A binder for this site has to cover a mostly helical surface where acidic and polar side chains lie right beside hydrophobic ones. Burying the greasy patches also takes water away from their neighbours, which then need other partners. The target is a DUF1507 domain-containing protein from Lactobacillales, possibly just one domain of it, and the binder is a nanobody.

Target sequence: MTIQNKDQARQILKQDAEKIYSLINSQKEHLCFAACPAFEEVVDTQLFGLSKQIDFAVQLGILGQEEGHLILSDLETSLNHMYSDYFTQKTTKPLREGGN

Starting nanobody: EVQLLESGGGEVQPGGSLRLSCAASGFTVSDYRMSWYRQAPGKQREWVSTILYIGGTLYAESVKGRFTISRDNAKNTLYLQMSSLRAEDTAVYYCARPDPSSRRRFRGPSIAVWGQGTLVTVKP

Numbering runs sequentially along each chain, with no antibody scheme. Every structure and outcome here is a computed prediction, and none has been checked at the bench. Each round starts from the best design so far, the reference, and is judged against it.

The first round makes R33Q in CDR1, where arginine hydrogen-bonds to target S73 and forms a salt bridge with D74. Relative to the start, predicted binding improves, and this becomes the reference. Glutamine hydrogen-bonds to target D74 and T77 and rests against T77, while the pose shifts to bring binder P100 and S101 onto target H69. A shorter polar side chain may let the nanobody seat better.

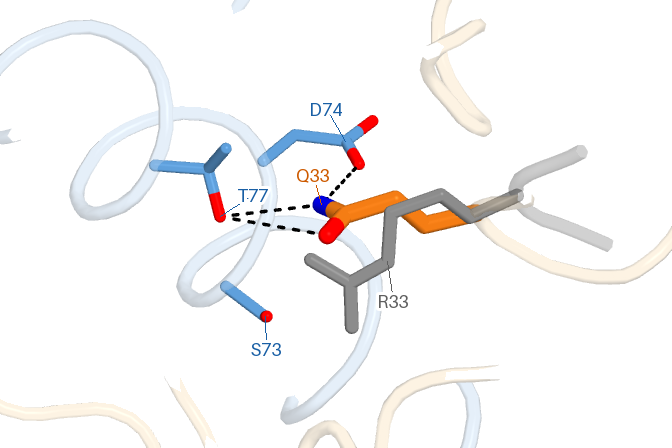
R33Q, with the old side chain in gray, the new one in orange, and target S73, D74 and T77 in blue. Throughout, dashed lines are the polar contacts of just the one model drawn; the discussion ignores those that don't recur across predictions.

Next is R104Y in CDR3, at a residue whose backbone hydrogen-bonds to target N80. The variant is predicted to bind about as tightly as the reference and is not kept. Tyrosine makes the same bond, as one might expect of a main-chain contact.

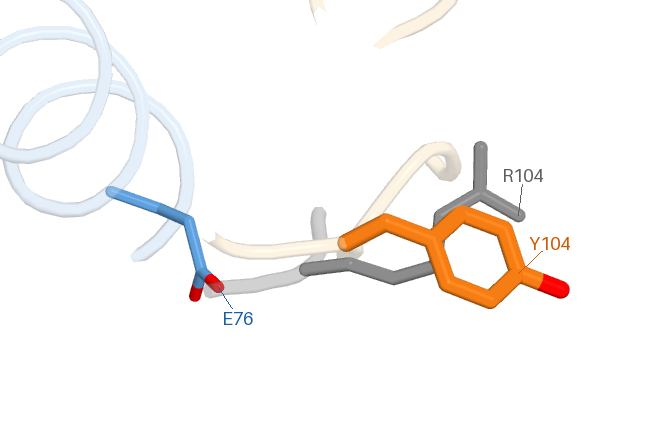
R104Y beside target E76.

Round three combines Q33Y+L52K+F106N+I111T. Binder Q33 bonds to target D74 and T77, L52 lies against target Y21 and D74, F106 contacts target N80 and Y83, and I111 has no steady partner. The predicted outcome is a large loss. No reliable complex emerges, so blame cannot be assigned, though crowding at 33 and a buried charge at 52 are plausible causes.

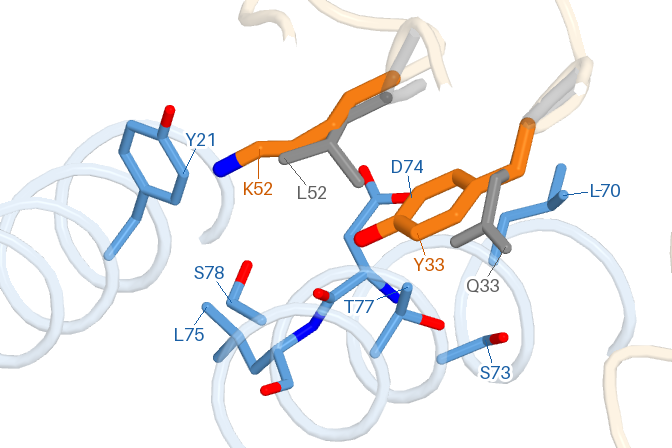
Q33Y and L52K laid onto the earlier pose, near target Y21, D74 and T77.

G56K adds a side chain in CDR2 where glycine only grazes target Y21. Upon this substitution, the complex is expected to form about as readily, and the reference stands. Lysine leans on Y21, but the pose shifts and contacts with target H69 and H81 are lost, perhaps cancelling the gain.

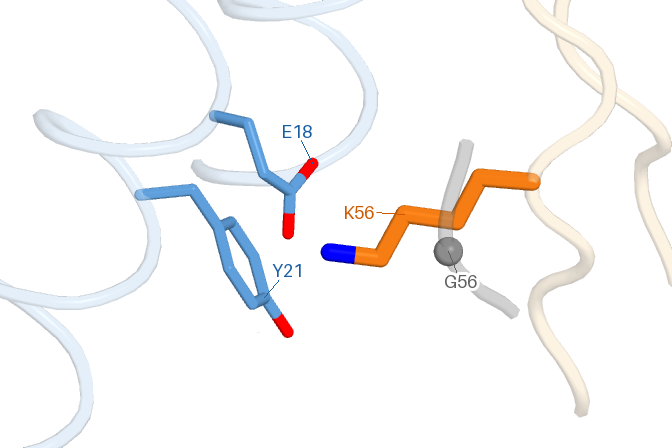
G56K with target E18 and Y21.

Y32K+Q33R+L52Y alters a tyrosine that brushes target E66 and L70, along with the glutamine and leucine that meet at target D74. With these in place, predicted binding falls sharply, and the nanobody cannot be placed with confidence. The starting design docks with arginine at 33, so that reversion alone seems an unlikely explanation; a ring at 52 may be too bulky.

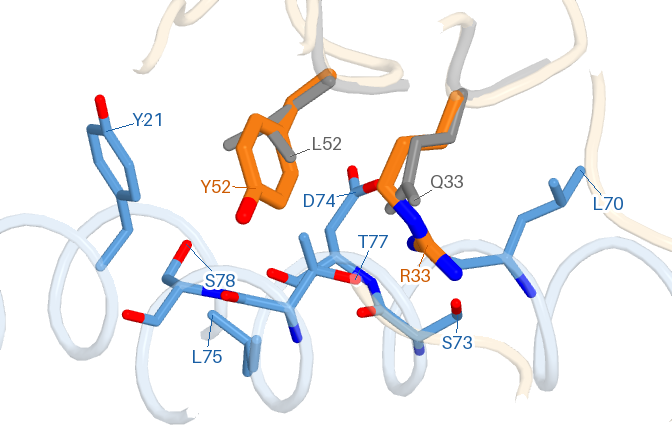
Q33R and L52Y superimposed on the earlier pose, near target Y21, S73 and D74.

R105Y replaces a CDR3 arginine that forms salt bridges with target D44 and E76 and touches L79. Relative to the reference, modelled binding deteriorates. Tyrosine finds target L47, but that contact apparently does not repay the loss of the charge pairing.

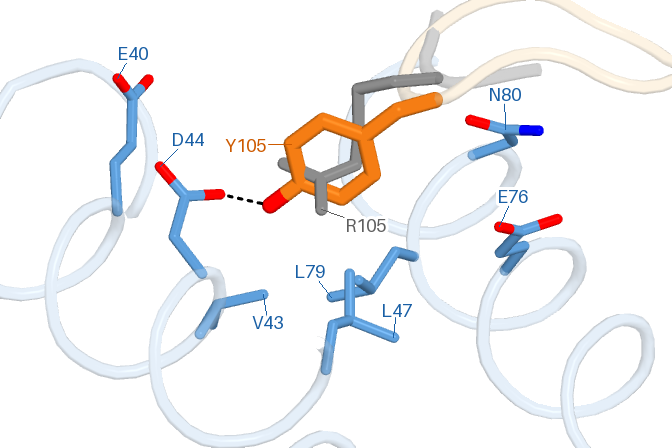
R105Y among target D44, L47, E76 and L79.

Round seven is D31W+L58A+R107I+S110Y. Binder L58 sits against target T77 and H81, the R107 backbone bonds to target N80, D31 skims target L70, and S110 makes no lasting contact. This variant is predicted to bind far more loosely, with no dependable pose. Trimming L58 would remove hydrophobic packing, although its effect cannot be separated from the others.

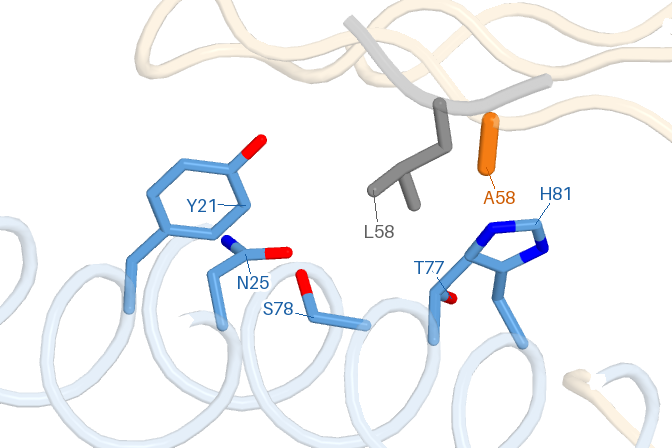
L58A facing target T77, S78 and H81.

P98D+P100V+R107S+S110D reworks CDR3. Binder P100 rests on target H69 and L70, R107 has its backbone bond to target N80, and neither P98 nor S110 steadily touches the target. The predicted outcome is an improvement, and all four substitutions enter the reference. In a shifted pose, V100 lies against target L70 and S73 and bonds through its backbone to H69, while binder R103 gains a hydrogen bond to target T77. S107 hardly reaches target N80, and the new aspartates find no steady partners. Removing the prolines may let the loop settle differently, but no single substitution can take the credit.

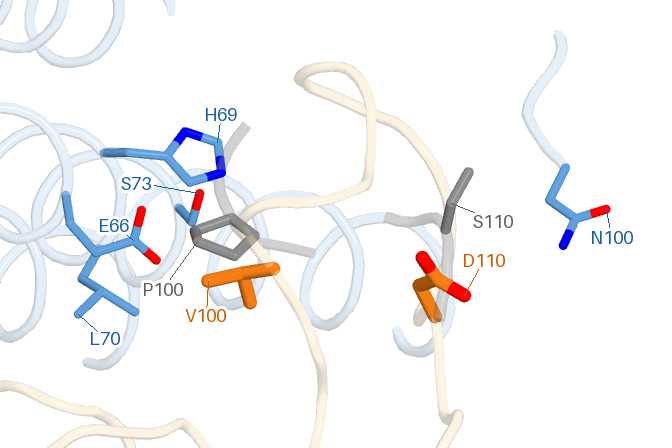
P100V and S110D, with target H69, L70 and S73.

Y53W+I54N+L58T+V100Q changes that valine and three CDR2 residues. Y53 hydrogen-bonds to target E67 and covers L70 and I71; I54 meets target A17, E18 and D74; L58 spans target T77, S78 and H81. Upon these substitutions, the complex is predicted to form far less readily, and its geometry is unresolved. Making three hydrophobic contacts polar while enlarging the ring probably disturbs too much packing at once.

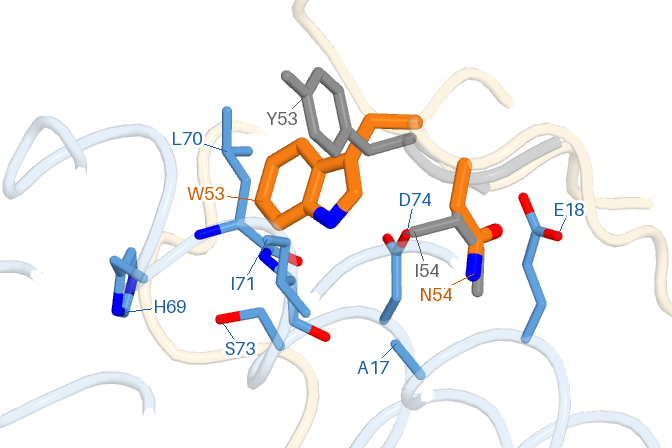
I54N and Y53W laid onto the earlier pose, near target A17, E18, I71 and D74.

Y53R changes only the tyrosine, which besides its side-chain contacts has a backbone bond to target D74. With arginine in place, computed binding falls steeply, leaving no trustworthy pose. A cation might look attractive beside target E67 and D74, but it probably cannot replace the ring's fit over L70 and I71.

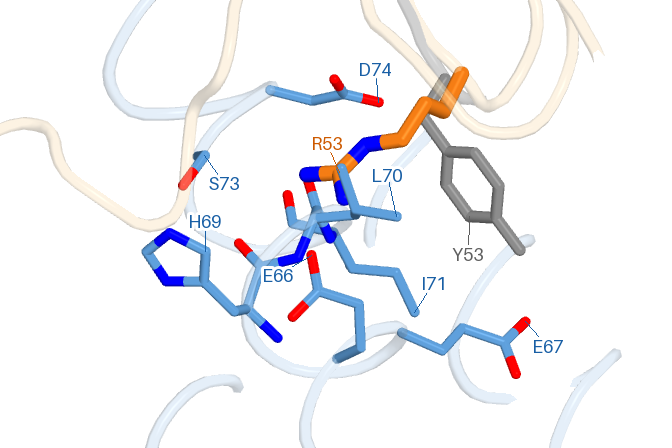
Y53R superimposed on the earlier pose, with target E67, L70, I71 and D74.

T57L concerns a CDR2 residue whose main chain hydrogen-bonds to target Y21. Relative to the reference, predicted binding is essentially unchanged, and threonine stays. Leucine preserves the bond, which suggests that the side chain matters little in this exchange.

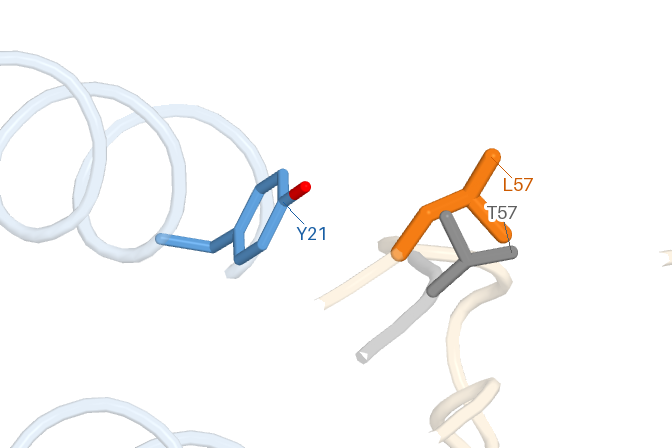
T57L next to target Y21.

Round twelve introduces L52N+R103N+R105N. Binder L52 now nestles among target Y21, D74 and T77, R103 bonds to target T77, and R105 pairs with target E76. The variant is expected to bind much more weakly and has no convincing docked arrangement. Losing the leucine's packing or the salt bridge could each contribute.

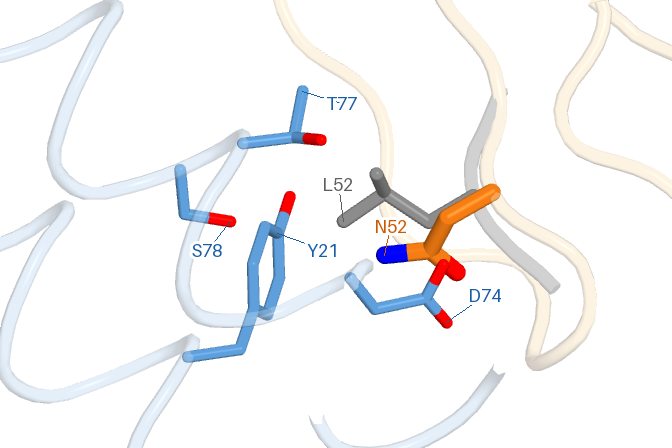
L52N laid onto the earlier pose, amid target Y21, D74, T77 and S78.

L52G+L58F+S107T changes both leucines that contact target T77, plus a serine at the edge of target N80. The modelled outcome is a large loss, with no well-defined complex. Glycine could leave a cavity and loosen CDR2, while phenylalanine could crowd target H81, but neither effect is isolated.

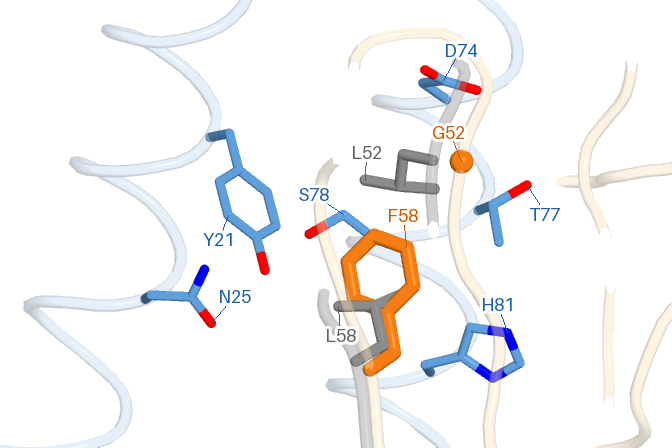
L58F and L52G with target Y21, D74, T77 and H81.

R105D reverses the charge of the arginine that lies along target E76 and forms a salt bridge with it. Upon this substitution, the complex is predicted to form much less readily, and no pose is credible. Repulsion between carboxylates is the likely reason, which fits the milder loss with neutral tyrosine.

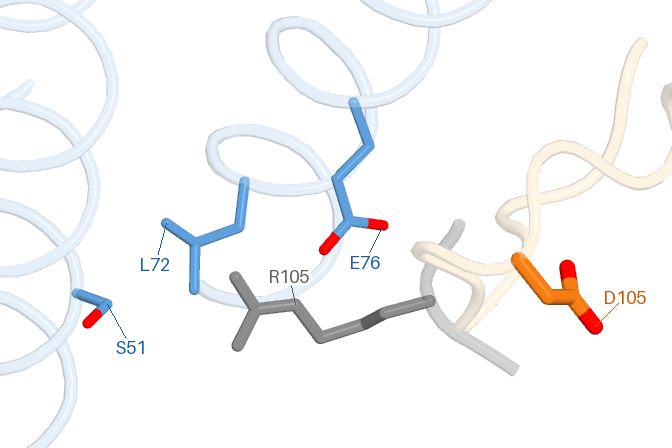
R105D superimposed on the earlier pose, near target S51, L72 and E76.

Y53W now comes alone, replacing the ring that covers target L70 and I71 and hydrogen-bonds to E67. With tryptophan in place, predicted binding falls a long way. The indole still contacts all three residues and the backbone bond to target D74 survives, but the E67 hydrogen bond goes, the pose shifts, and binder I54 leaves target A17. Together with Y53R, this suggests that the site suits tyrosine's particular size and hydroxyl.

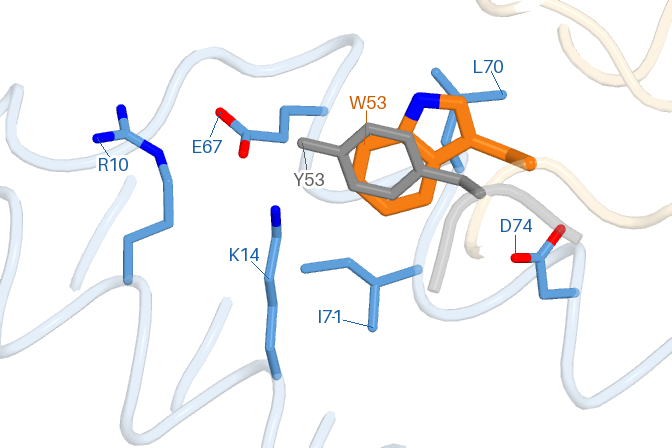
Y53W against target E67, L70, I71 and D74.

In Y59D+R103Y+F106R, the outgoing tyrosine only brushes target H81, the arginine bonds to target T77, and the phenylalanine rests on target E76. Relative to the reference, predicted binding improves, and all three substitutions are carried forward. Y103 lies on target L72 and S73, R106 meets target Y86, and D59 remains marginal. Framework K64 gains a salt bridge to target E29, while binder V100 and R105 lose their packing on target L70 and E76, respectively. The new contacts presumably outweigh those losses, though the individual shares are unknown.

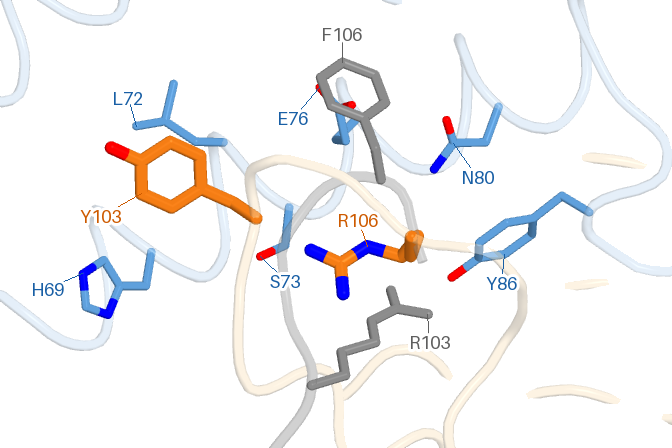
R103Y and F106R, with the old binder laid onto the new pose, near target L72, S73, E76 and Y86.

Then comes V29I+Q33R+V100P+G108Y. Binder Q33 bonds to target D74, T77 and the S73 backbone, V100 touches target S73, G108 grazes target Y86 and Q89, and V29 has no stable contact. The variant is predicted to bind more loosely and is set aside. R33 regains its salt bridge to target D74, but P100 makes only glancing contact, and the shifted pose loses the bridge to target E29 and some packing by binder L52 and I54. The reversions at 33 and 100 are reasonable suspects, though only position 33 has been compared on its own.

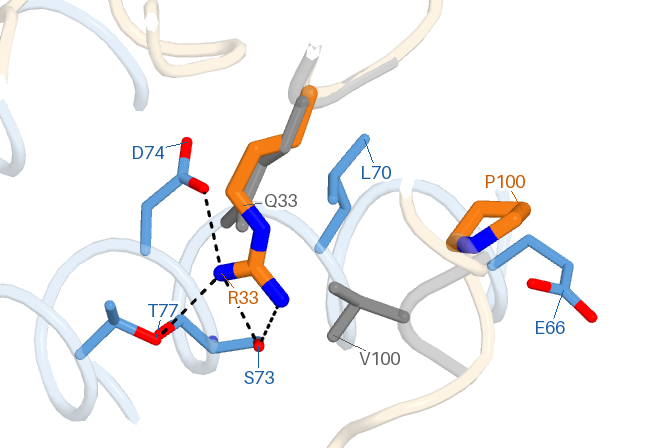
Q33R and V100P, with the old binder laid onto the new pose, near target L70, S73, D74 and T77.

The best design is therefore that of round sixteen, carrying R33Q+Y59D+P98D+P100V+R103Y+F106R+R107S+S110D. It is predicted to bind far better than the start, with moderate confidence in the modelled interface.

Final nanobody: EVQLLESGGGEVQPGGSLRLSCAASGFTVSDYQMSWYRQAPGKQREWVSTILYIGGTLDAESVKGRFTISRDNAKNTLYLQMSSLRAEDTAVYYCARDDVSSYRRRSGPDIAVWGQGTLVTVKP

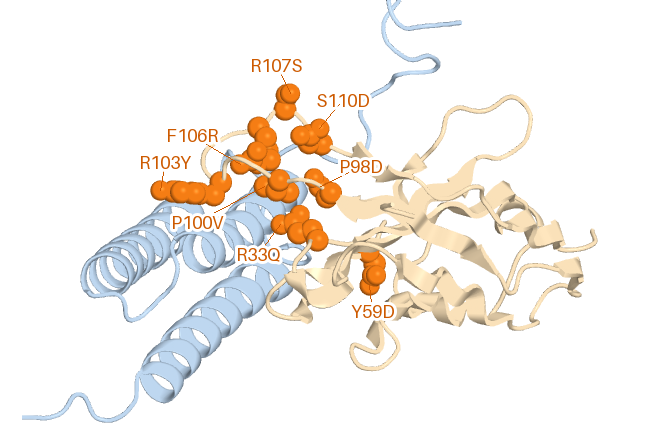
The final complex, with the target pale blue, the binder pale orange, and side chains that differ from the start as orange spheres.

The predictions favor a binder fitted closely around target D74 and T77. At binder position 33 they prefer neutral, hydrogen-bonding glutamine to arginine, even beside an acid. At 53 they favor tyrosine, covering target L70 and I71 and bonding to E67, over either arginine or tryptophan. Aliphatic L52, I54 and L58 supply the surrounding packing, with framework W47 against target H81 and F87. Every variant that changes those aliphatic residues fares far worse, although always with other substitutions present.

CDR3 appears more adaptable. The favored combination puts V100 and Y103 near target S73, R106 and P109 on target Y86, and the S107 backbone against target Q89. Arginine is preferred at 105 in both single comparisons, although it is not among the final model's steady contacts. The substitutions tried at binder 56, 57 and 104 offer no clear gain. Above all, the predictions argue against an acid at 105, against replacing Y53, and against resizing the aliphatic CDR2 contacts or making them polar.